The target was a DUF995 domain-containing protein from Pseudoruegeria. Its binding site spanned several strands and two loops, combining nonpolar side chains and accessible backbone groups with both acidic and basic residues.

Target sequence: MKAILAAVLALAPATGFAAEWKTLGENEILAVLAGASVEYIAARQEFLSSGDTIWDTGEKQLGHWTVNGGKYCSQWPPSSEITCYTVEQMVEDESRIRFTDPQGKVSNGRITGRK

Starting binder sequence: SDERPKRLAQQWLREARNFDESERAQLKRFYPEFSERFKRSRSPRFQRTFRYLKEIYEELKRLSQ

Modelled complex:
């Protein structure tokens, strides 16, 4: 049977299909990020299993990261400030992750590789 | 020298018309910071990164009308 679905036109109006996001727990964040390469708009970040992280915009910055209290936390010398983020992963596309800081600022990334 | 940032930037440019509020906000935060660094930077890799970011930013502006 050749399913000729040319007549499937009168579907529901274009509804917004919102992506579903899952908040990652502490162990999930570690599993997703350790060894990962993540691409953002105009930047790449490497998450080393050593706890080092590299932010690369064409100029590299070395920082430190941990998972604590169910959040991803990082510090970028020379600042001593530690910032912790809620981490979410898209249900339908596991390469899609996003970080939300304490002020609600969201950074969207895509996992592009794993060492 | 890595082509991955270029490829991903080109993908982001194609998707700019469908950016949600968080993606637009992220770009609006990145652009001023990178623009200021561009004035001081002598890194060819950073200069290329900024040019890609600028293309995305300009496309977003066109779409926001």
């Amino acid at each position: 049977m050749k399913a000729i679905l040319a007549a499937v036109l009168a579907l529901a109006p274009a509804t917004g299909f919102a992506a579903e996001w899952k908040t990652l727990g502490e162990n999930e964040i570690l599993a997703v990020l350790a060894g990962a390469s993540v691409e953002y708009i105009a930047a790449r970040q490497e998450f080393l299993s050593s706890g080092d992280t590299i932010w690369d915009t064409g100029e590299k910055q070395l920082g430190h990261w941990t998972v604590n209290g169910g959040k991803y936390c990082s510090q970028w010398p020379p600042s001593s400030e530690i910032t912790c983020y809620t981490v979410e992963q898209m249900v339908e596309d596991e390469s899609r992750i996003r970080f939300t800081d304490p002020q609600g600022k969201v950074s969207n990334g895509r996992i592009t590789g794993r060492k | 020298s890595d082509e991955r940032p270029k490829r991903l930037a080109q993908q982001w440019l194609r998707e700019a018309r469908n950016f949600d509020e968080s993606e637009r906000a992220q770009l609006k935060r990145f652009y001023p910071e990178f623009s200021e660094r561009f004035k001081r930077s002598r890194s060819p890799r950073f200069q290329r990164t900024f040019r890609y970011l600028k293309e995305i930013y300009e496309e977003l502006k066109r779409l926001s009308q």

The starting design was a three-helix minibinder of 65 residues. Its first helix lay near target Glu39, Ile41, Arg44 and Arg110. Its second ran from the target strand containing Val106 and Asn108, past the Ile41 loop, to the loop spanning Thr57 to Glu59, and its third met both loops.

All structures and effects described here came from computation, and none was measured experimentally. Each step made one change in the binder and was compared with the template, meaning the best design up to that point.

## Step 1: Position 23

Leucine in place of Glu23 was predicted to weaken binding. In the second helix, the glutamate had formed a salt bridge with target Arg96 and rested against target Asn108. The variant could not be placed reliably on the target, but removing the charge partner of Arg96 was a plausible cause. Glu23 was retained.

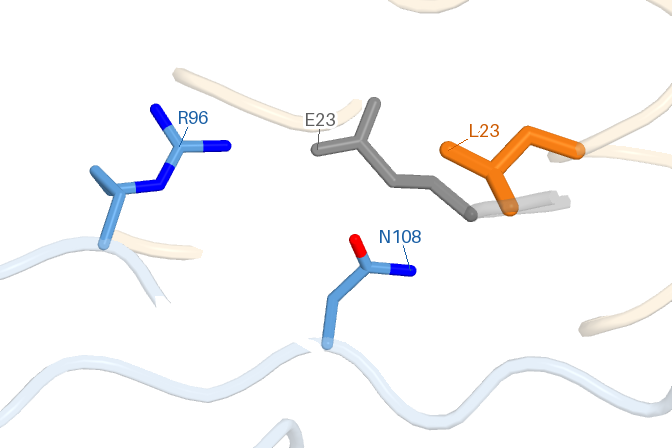
Leucine (orange) in place of binder Glu23 (gray), overlaid on the earlier pose, with target Arg96 and Asn108 (blue). Only one of the repeated predictions is pictured each time, with dashes for its possible hydrogen bonds; a bond that most other predictions lack is treated as absent in the text.

## Step 2: Position 5

For arginine in place of Pro5, the predicted outcome was a gain of affinity. The proline, in the first helix, had made no steady contact, whereas arginine grazed target Arg44, Asp56 and Gly58. Binder Arg29 lost its hydrogen bond to target Ser107. Such light new contacts explained little, and removing a proline may also have steadied the helix. Arg5 entered the template.

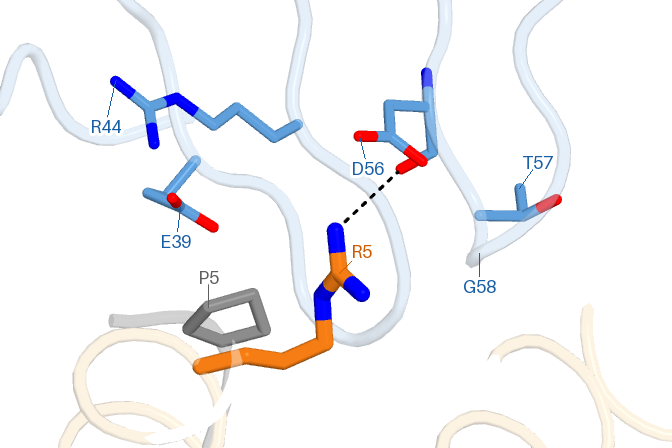
Arginine in place of binder Pro5, with target Glu39, Arg44, Asp56, Thr57 and Gly58.

## Step 3: Position 26

With glutamate in place of Gln26, the binder was expected to hold the target less tightly. This second-helix position kept its contact with target Ser107 and its hydrogen bonds to target Asn108, but no longer packed against the latter. Binder Phe30 also lost contact with target Trp55, suggesting a disturbed local fit. The template was unchanged.

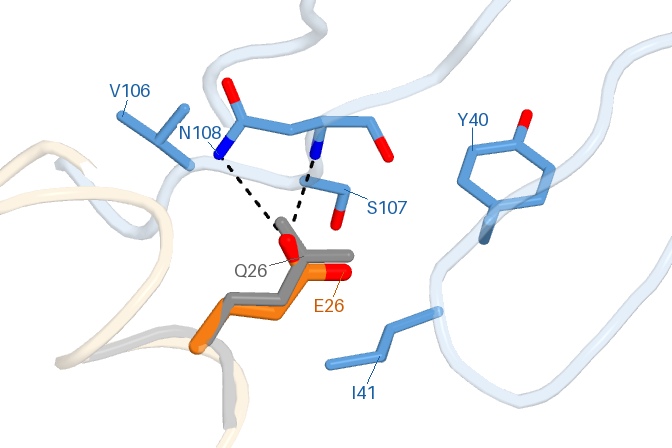
Glutamate in place of binder Gln26, with target Tyr40, Ile41, Val106, Ser107 and Asn108.

## Step 4: Position 19

Isoleucine in place of Phe19 was predicted to weaken binding greatly. The phenylalanine, in the loop after the first helix, had leaned on target Ile41. No dependable pose emerged for the variant. Since both residues are nonpolar, the ring's size or shape probably mattered, and Phe19 stayed.

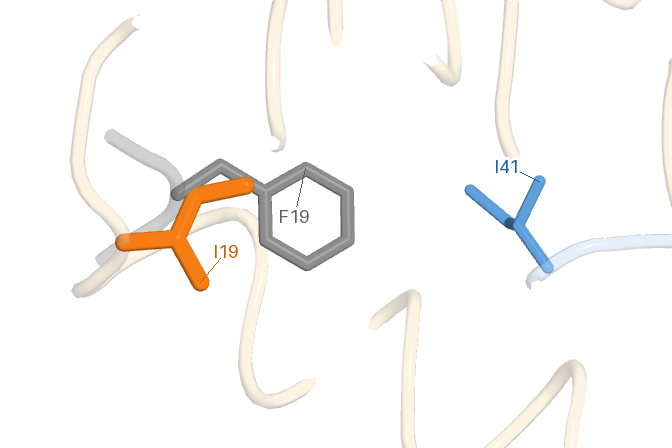
Isoleucine in place of binder Phe19, overlaid on the earlier pose, with target Ile41.

## Step 5: Position 30

For leucine in place of Phe30, the computed result was higher affinity. The ring had reached from the second helix to target Ile41 and Trp55, while leucine only brushed Ile41. The reduced contact did not explain the gain, although a smaller side chain may have eased crowding. Leu30 was carried forward.

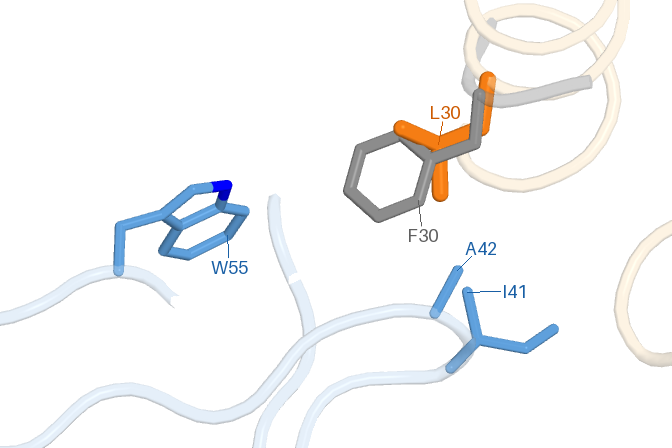
Leucine in place of binder Phe30, with target Ile41, Ala42 and Trp55.

## Step 6: Position 26

With glutamate in place of Gln26, now alongside Leu30, the binder was expected to bind more tightly. As before, glutamate gave up packing against target Asn108 but kept the hydrogen bonds to its backbone and side chain, and the contact with target Ser107. The templates here and in step 3 differed only at position 30, so the value of glutamate appeared to depend on that neighbour, one helical turn away. Glu26 joined the template.

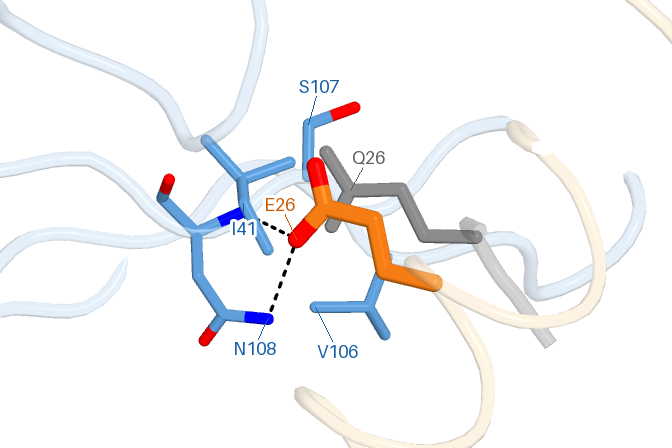
Glutamate in place of binder Gln26, with target Ile41, Val106, Ser107 and Asn108.

## Step 7: Position 27

Valine in place of Leu27 improved predicted binding. Both side chains met target Ile41 from the second helix. Binder Glu26 gained contact with Ile41, while binder Leu53 and Ile56 lost their packing against it. The shorter valine may have let this target residue settle closer to the second helix, and it was kept.

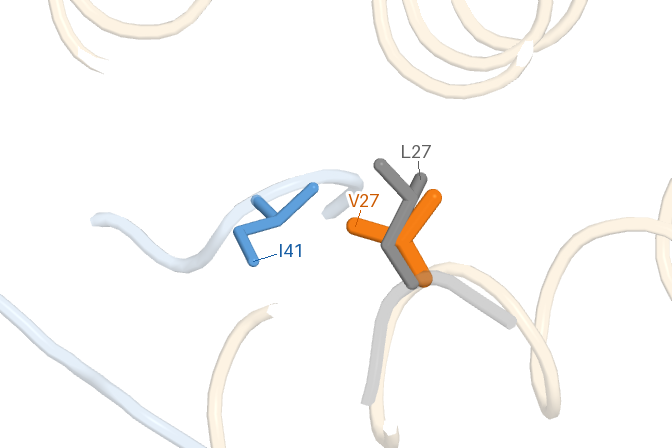
Valine in place of binder Leu27, with target Ile41.

## Step 8: Position 37

For aspartate in place of Arg37, the predicted outcome was a loss of affinity. This second-helix arginine had made a hydrogen bond to target Thr57 and a salt bridge with target Glu59. Aspartate held no stable contact, probably because it was too short and shared the charge of Glu59. Arg37 remained.

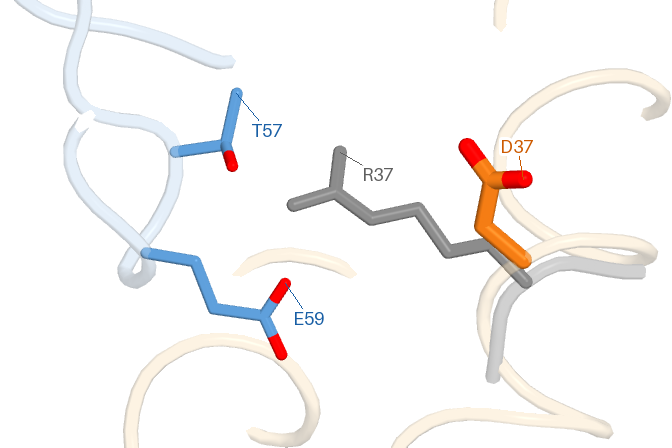
Aspartate in place of binder Arg37, with target Thr57 and Glu59.

## Step 9: Position 49

With tyrosine in place of Thr49, the binder was expected to bind about as tightly as the template. In the third helix, threonine had touched target Ala42 and Thr57 and hydrogen-bonded to the Thr57 backbone. Tyrosine lacked that bond and lay against target Ala43, Thr57 and Gly58. Binder Arg5 and Arg45 gained hydrogen bonds to the target backbone, while binder Glu26 lost contact with target Ile41. These effects may have cancelled, and Thr49 stayed.

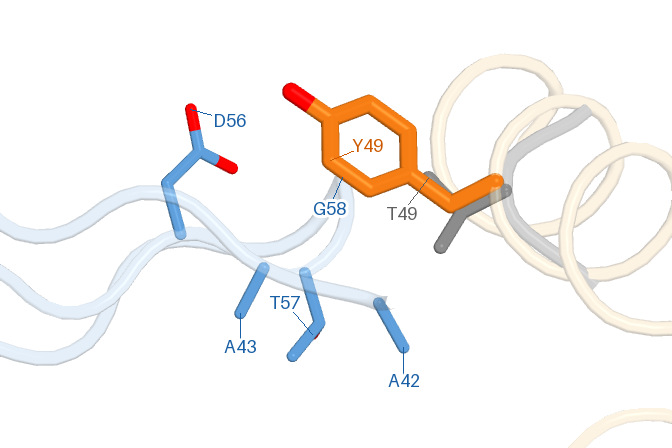
Tyrosine in place of binder Thr49, with target Ala42, Ala43, Asp56, Thr57 and Gly58.

## Step 10: Position 8

Alanine in place of Leu8 was predicted to improve binding. Both residues contacted target Glu39, but with alanine, binder Arg5 and Trp12 gained hydrogen bonds to the backbone of target Tyr40. Binder Gln11 took over from Trp12 against target Arg110, and binder Arg4 lost a salt bridge with Glu39. A small, helix-favoring residue may have seated the first helix better against this strand. Ala8 was carried forward.

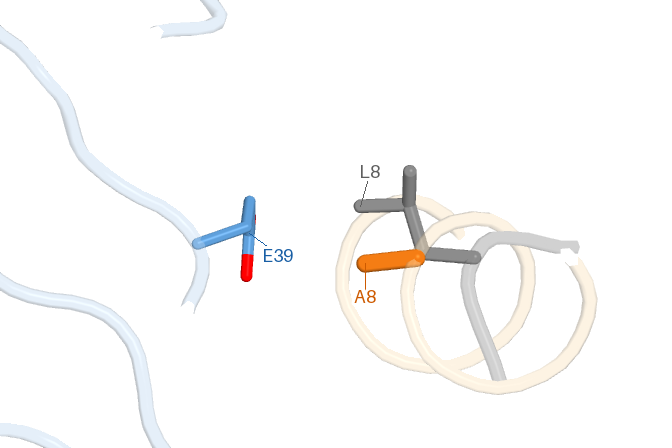
Alanine in place of binder Leu8, with target Glu39.

## Step 11: Position 4

For tyrosine in place of Arg4, the computed affinity was essentially unchanged. Early in the first helix, arginine had rested against target Arg44 despite their like charges. Tyrosine kept the contact without the charge, suggesting that any repulsion had cost little. The template kept Arg4.

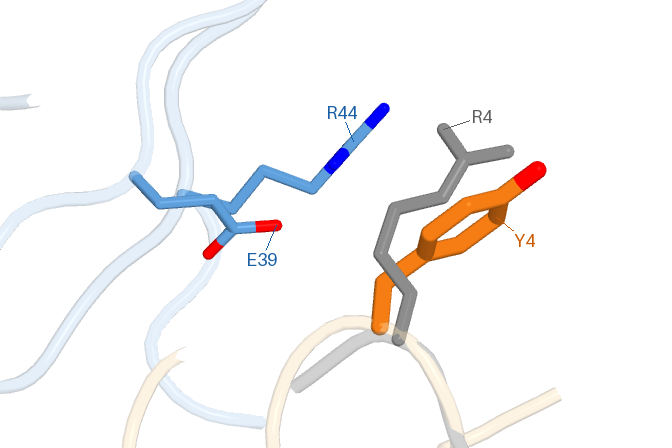
Tyrosine in place of binder Arg4, with target Glu39 and Arg44.

## Step 12: Position 11

With alanine in place of Gln11, modelled binding was about as tight as before. The first-helix glutamine had lain against target Arg110, which alanine scarcely reached. Binder Trp12 traded contact with target Arg96 for Arg110, perhaps compensating, and binder Asp20 lost a salt bridge with target Arg98. Gln11 seemed dispensable but was retained.

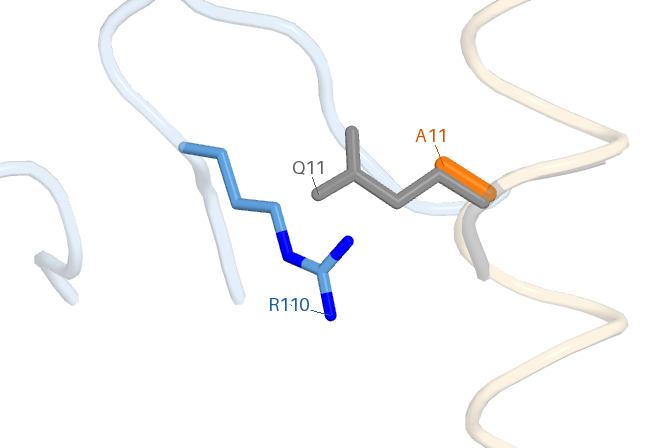
Alanine in place of binder Gln11, with target Arg110.

## Step 13: Position 56

Histidine in place of Ile56 sharply weakened predicted binding. The third-helix isoleucine had only skimmed target Ile41, and histidine made no lasting contact. First-helix contacts also rearranged: binder Ala9 and Leu13 met target Glu39, while binder Arg5 lost its salt bridge with Glu39 and its bond to the target Tyr40 backbone. Ile56, which stayed, may have mattered mainly by supporting the binder's helical bundle.

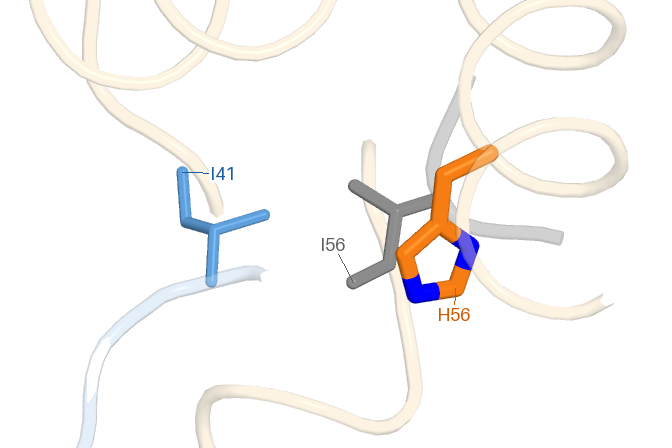
Histidine in place of binder Ile56, with target Ile41.

## Step 14: Position 22

For phenylalanine in place of Ser22, the predicted outcome was a large loss of affinity. Early in the second helix, serine had touched target Val106 and hydrogen-bonded to target Asn108. Phenylalanine kept only the Val106 contact, and binder Arg5 switched its bonds from target Glu39, Tyr40 and Ile41 to target Asp56. Both the added bulk and the missing hydroxyl may have contributed. Ser22 was kept.

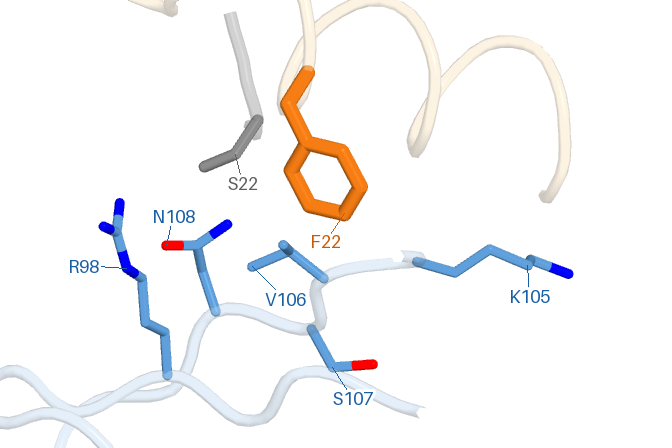
Phenylalanine in place of binder Ser22, with target Arg98 and Lys105 through Asn108.

## Step 15: Position 12

With phenylalanine in place of Trp12, the binder was expected to bind far less tightly. From the first helix, tryptophan had nestled among target Tyr40, Ile41, Arg96, Asn108 and Gly109 and hydrogen-bonded to the Tyr40 backbone. The variant's placement was uncertain, but a smaller ring without a hydrogen-bond donor probably could not fill both roles. Trp12 remained.

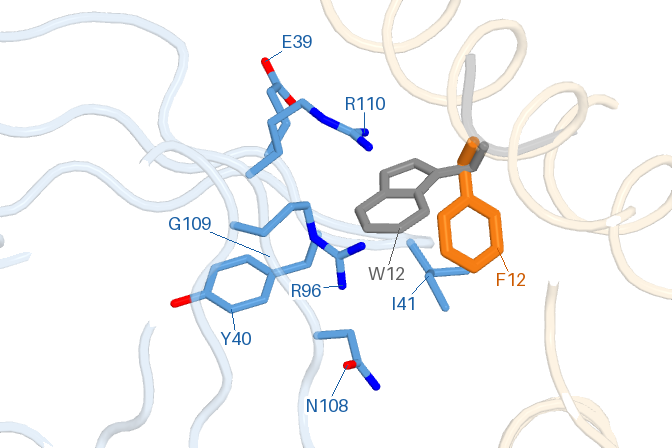
Phenylalanine in place of binder Trp12, overlaid on the earlier pose, with target Glu39 through Ile41, Arg96 and Asn108 through Arg110.

## Step 16: Position 26

Threonine in place of Glu26 was predicted to weaken binding severely. Glutamate had contacted target Ile41 and Ser107 and hydrogen-bonded to target Asn108, whereas threonine merely grazed target Val106. The binder shifted, and its Arg5 lost contacts with target Tyr40, Ile41 and Ala42. Threonine was probably too short for the bonds that both glutamine and glutamate had made. Glu26 stayed.

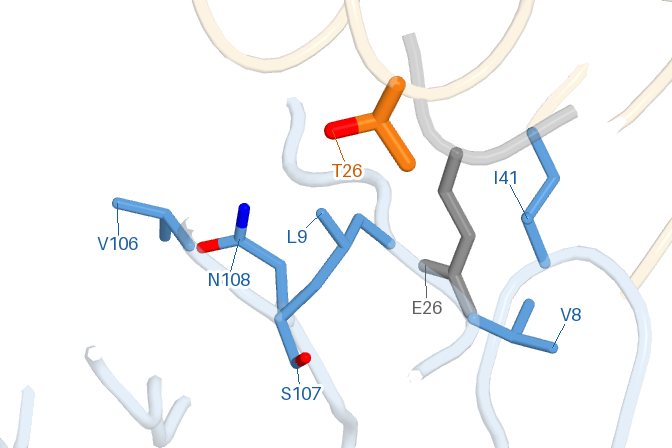
Threonine in place of binder Glu26, with target residues including Ile41, Val106, Ser107 and Asn108.

## Step 17: Position 22

For arginine in place of Ser22, the computed result was a steep drop in affinity. No trustworthy pose showed what replaced the serine's contacts with target Val106 and Asn108. Taken with the phenylalanine result, this suggested little room for a large side chain, and nearby target Arg98 may have added repulsion. The template kept Ser22.

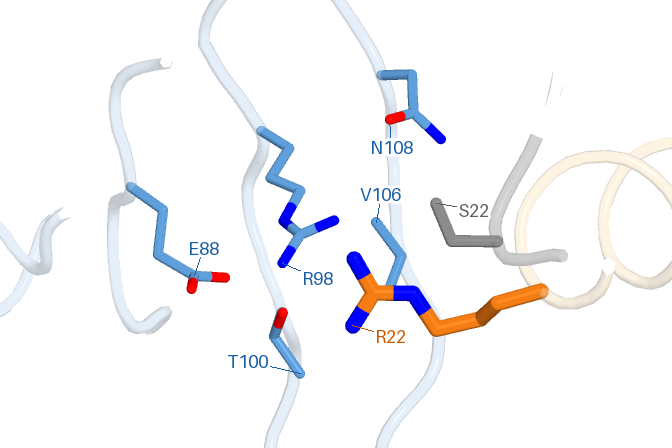
Arginine in place of binder Ser22, overlaid on the earlier pose, with target Glu88, Arg98, Thr100, Val106 and Asn108.

## Step 18: Position 4

With lysine in place of Arg4, the binder was expected to bind much as the template did. Lysine left a positive charge near target Arg44 but no longer packed against it. Together with the tyrosine result, this implied a tolerant position. Arg4 was retained.

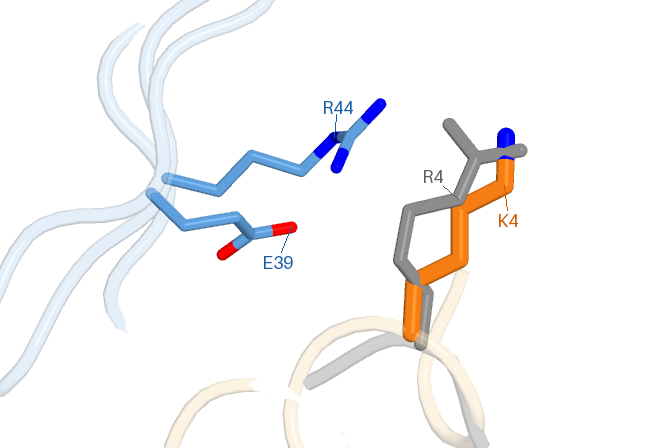
Lysine in place of binder Arg4, with target Glu39 and Arg44.

## The final design and the target's preferences

The best design was the template established in step 10, which differed from the start by carrying Arg5, Ala8, Glu26, Val27 and Leu30. Its predicted binding was far better than that of the starting design, and its interface was modelled with confidence.

Final binder sequence: SDERRKRAAQQWLREARNFDESERAEVKRLYPEFSERFKRSRSPRFQRTFRYLKEIYEELKRLSQ

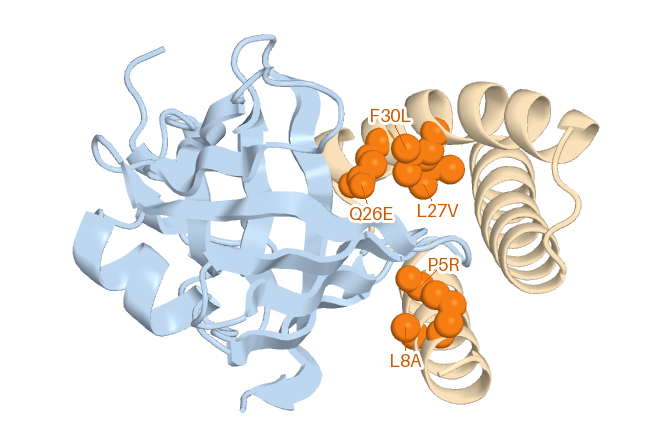
The final complex, with the target in pale blue, the binder in pale orange and side chains differing from the start as orange spheres.

The predictions favored a nonpolar surround for target Ile41, with large rings at binder Trp12 and Phe19 but smaller side chains at Val27 and Leu30. In the first helix they favored Arg5 and a small Ala8, a combination in which Arg5 and Trp12 hydrogen-bonded to the target backbone.

Around target Asn108, they favored a small hydroxyl side chain at binder position 22 and a long hydrogen-bonding one at 26, with glutamate preferred over glutamine only once Leu30 was present. They also favored complementary charges, pairing binder Glu23 with target Arg96 and binder Arg37 with target Glu59. Binder positions 4, 11 and 49 tolerated the changes tried. The predictions argued against bulk at binder position 22, a short side chain at 26, histidine at 56, shrinking Trp12 or Phe19, and breaking either of those salt bridges.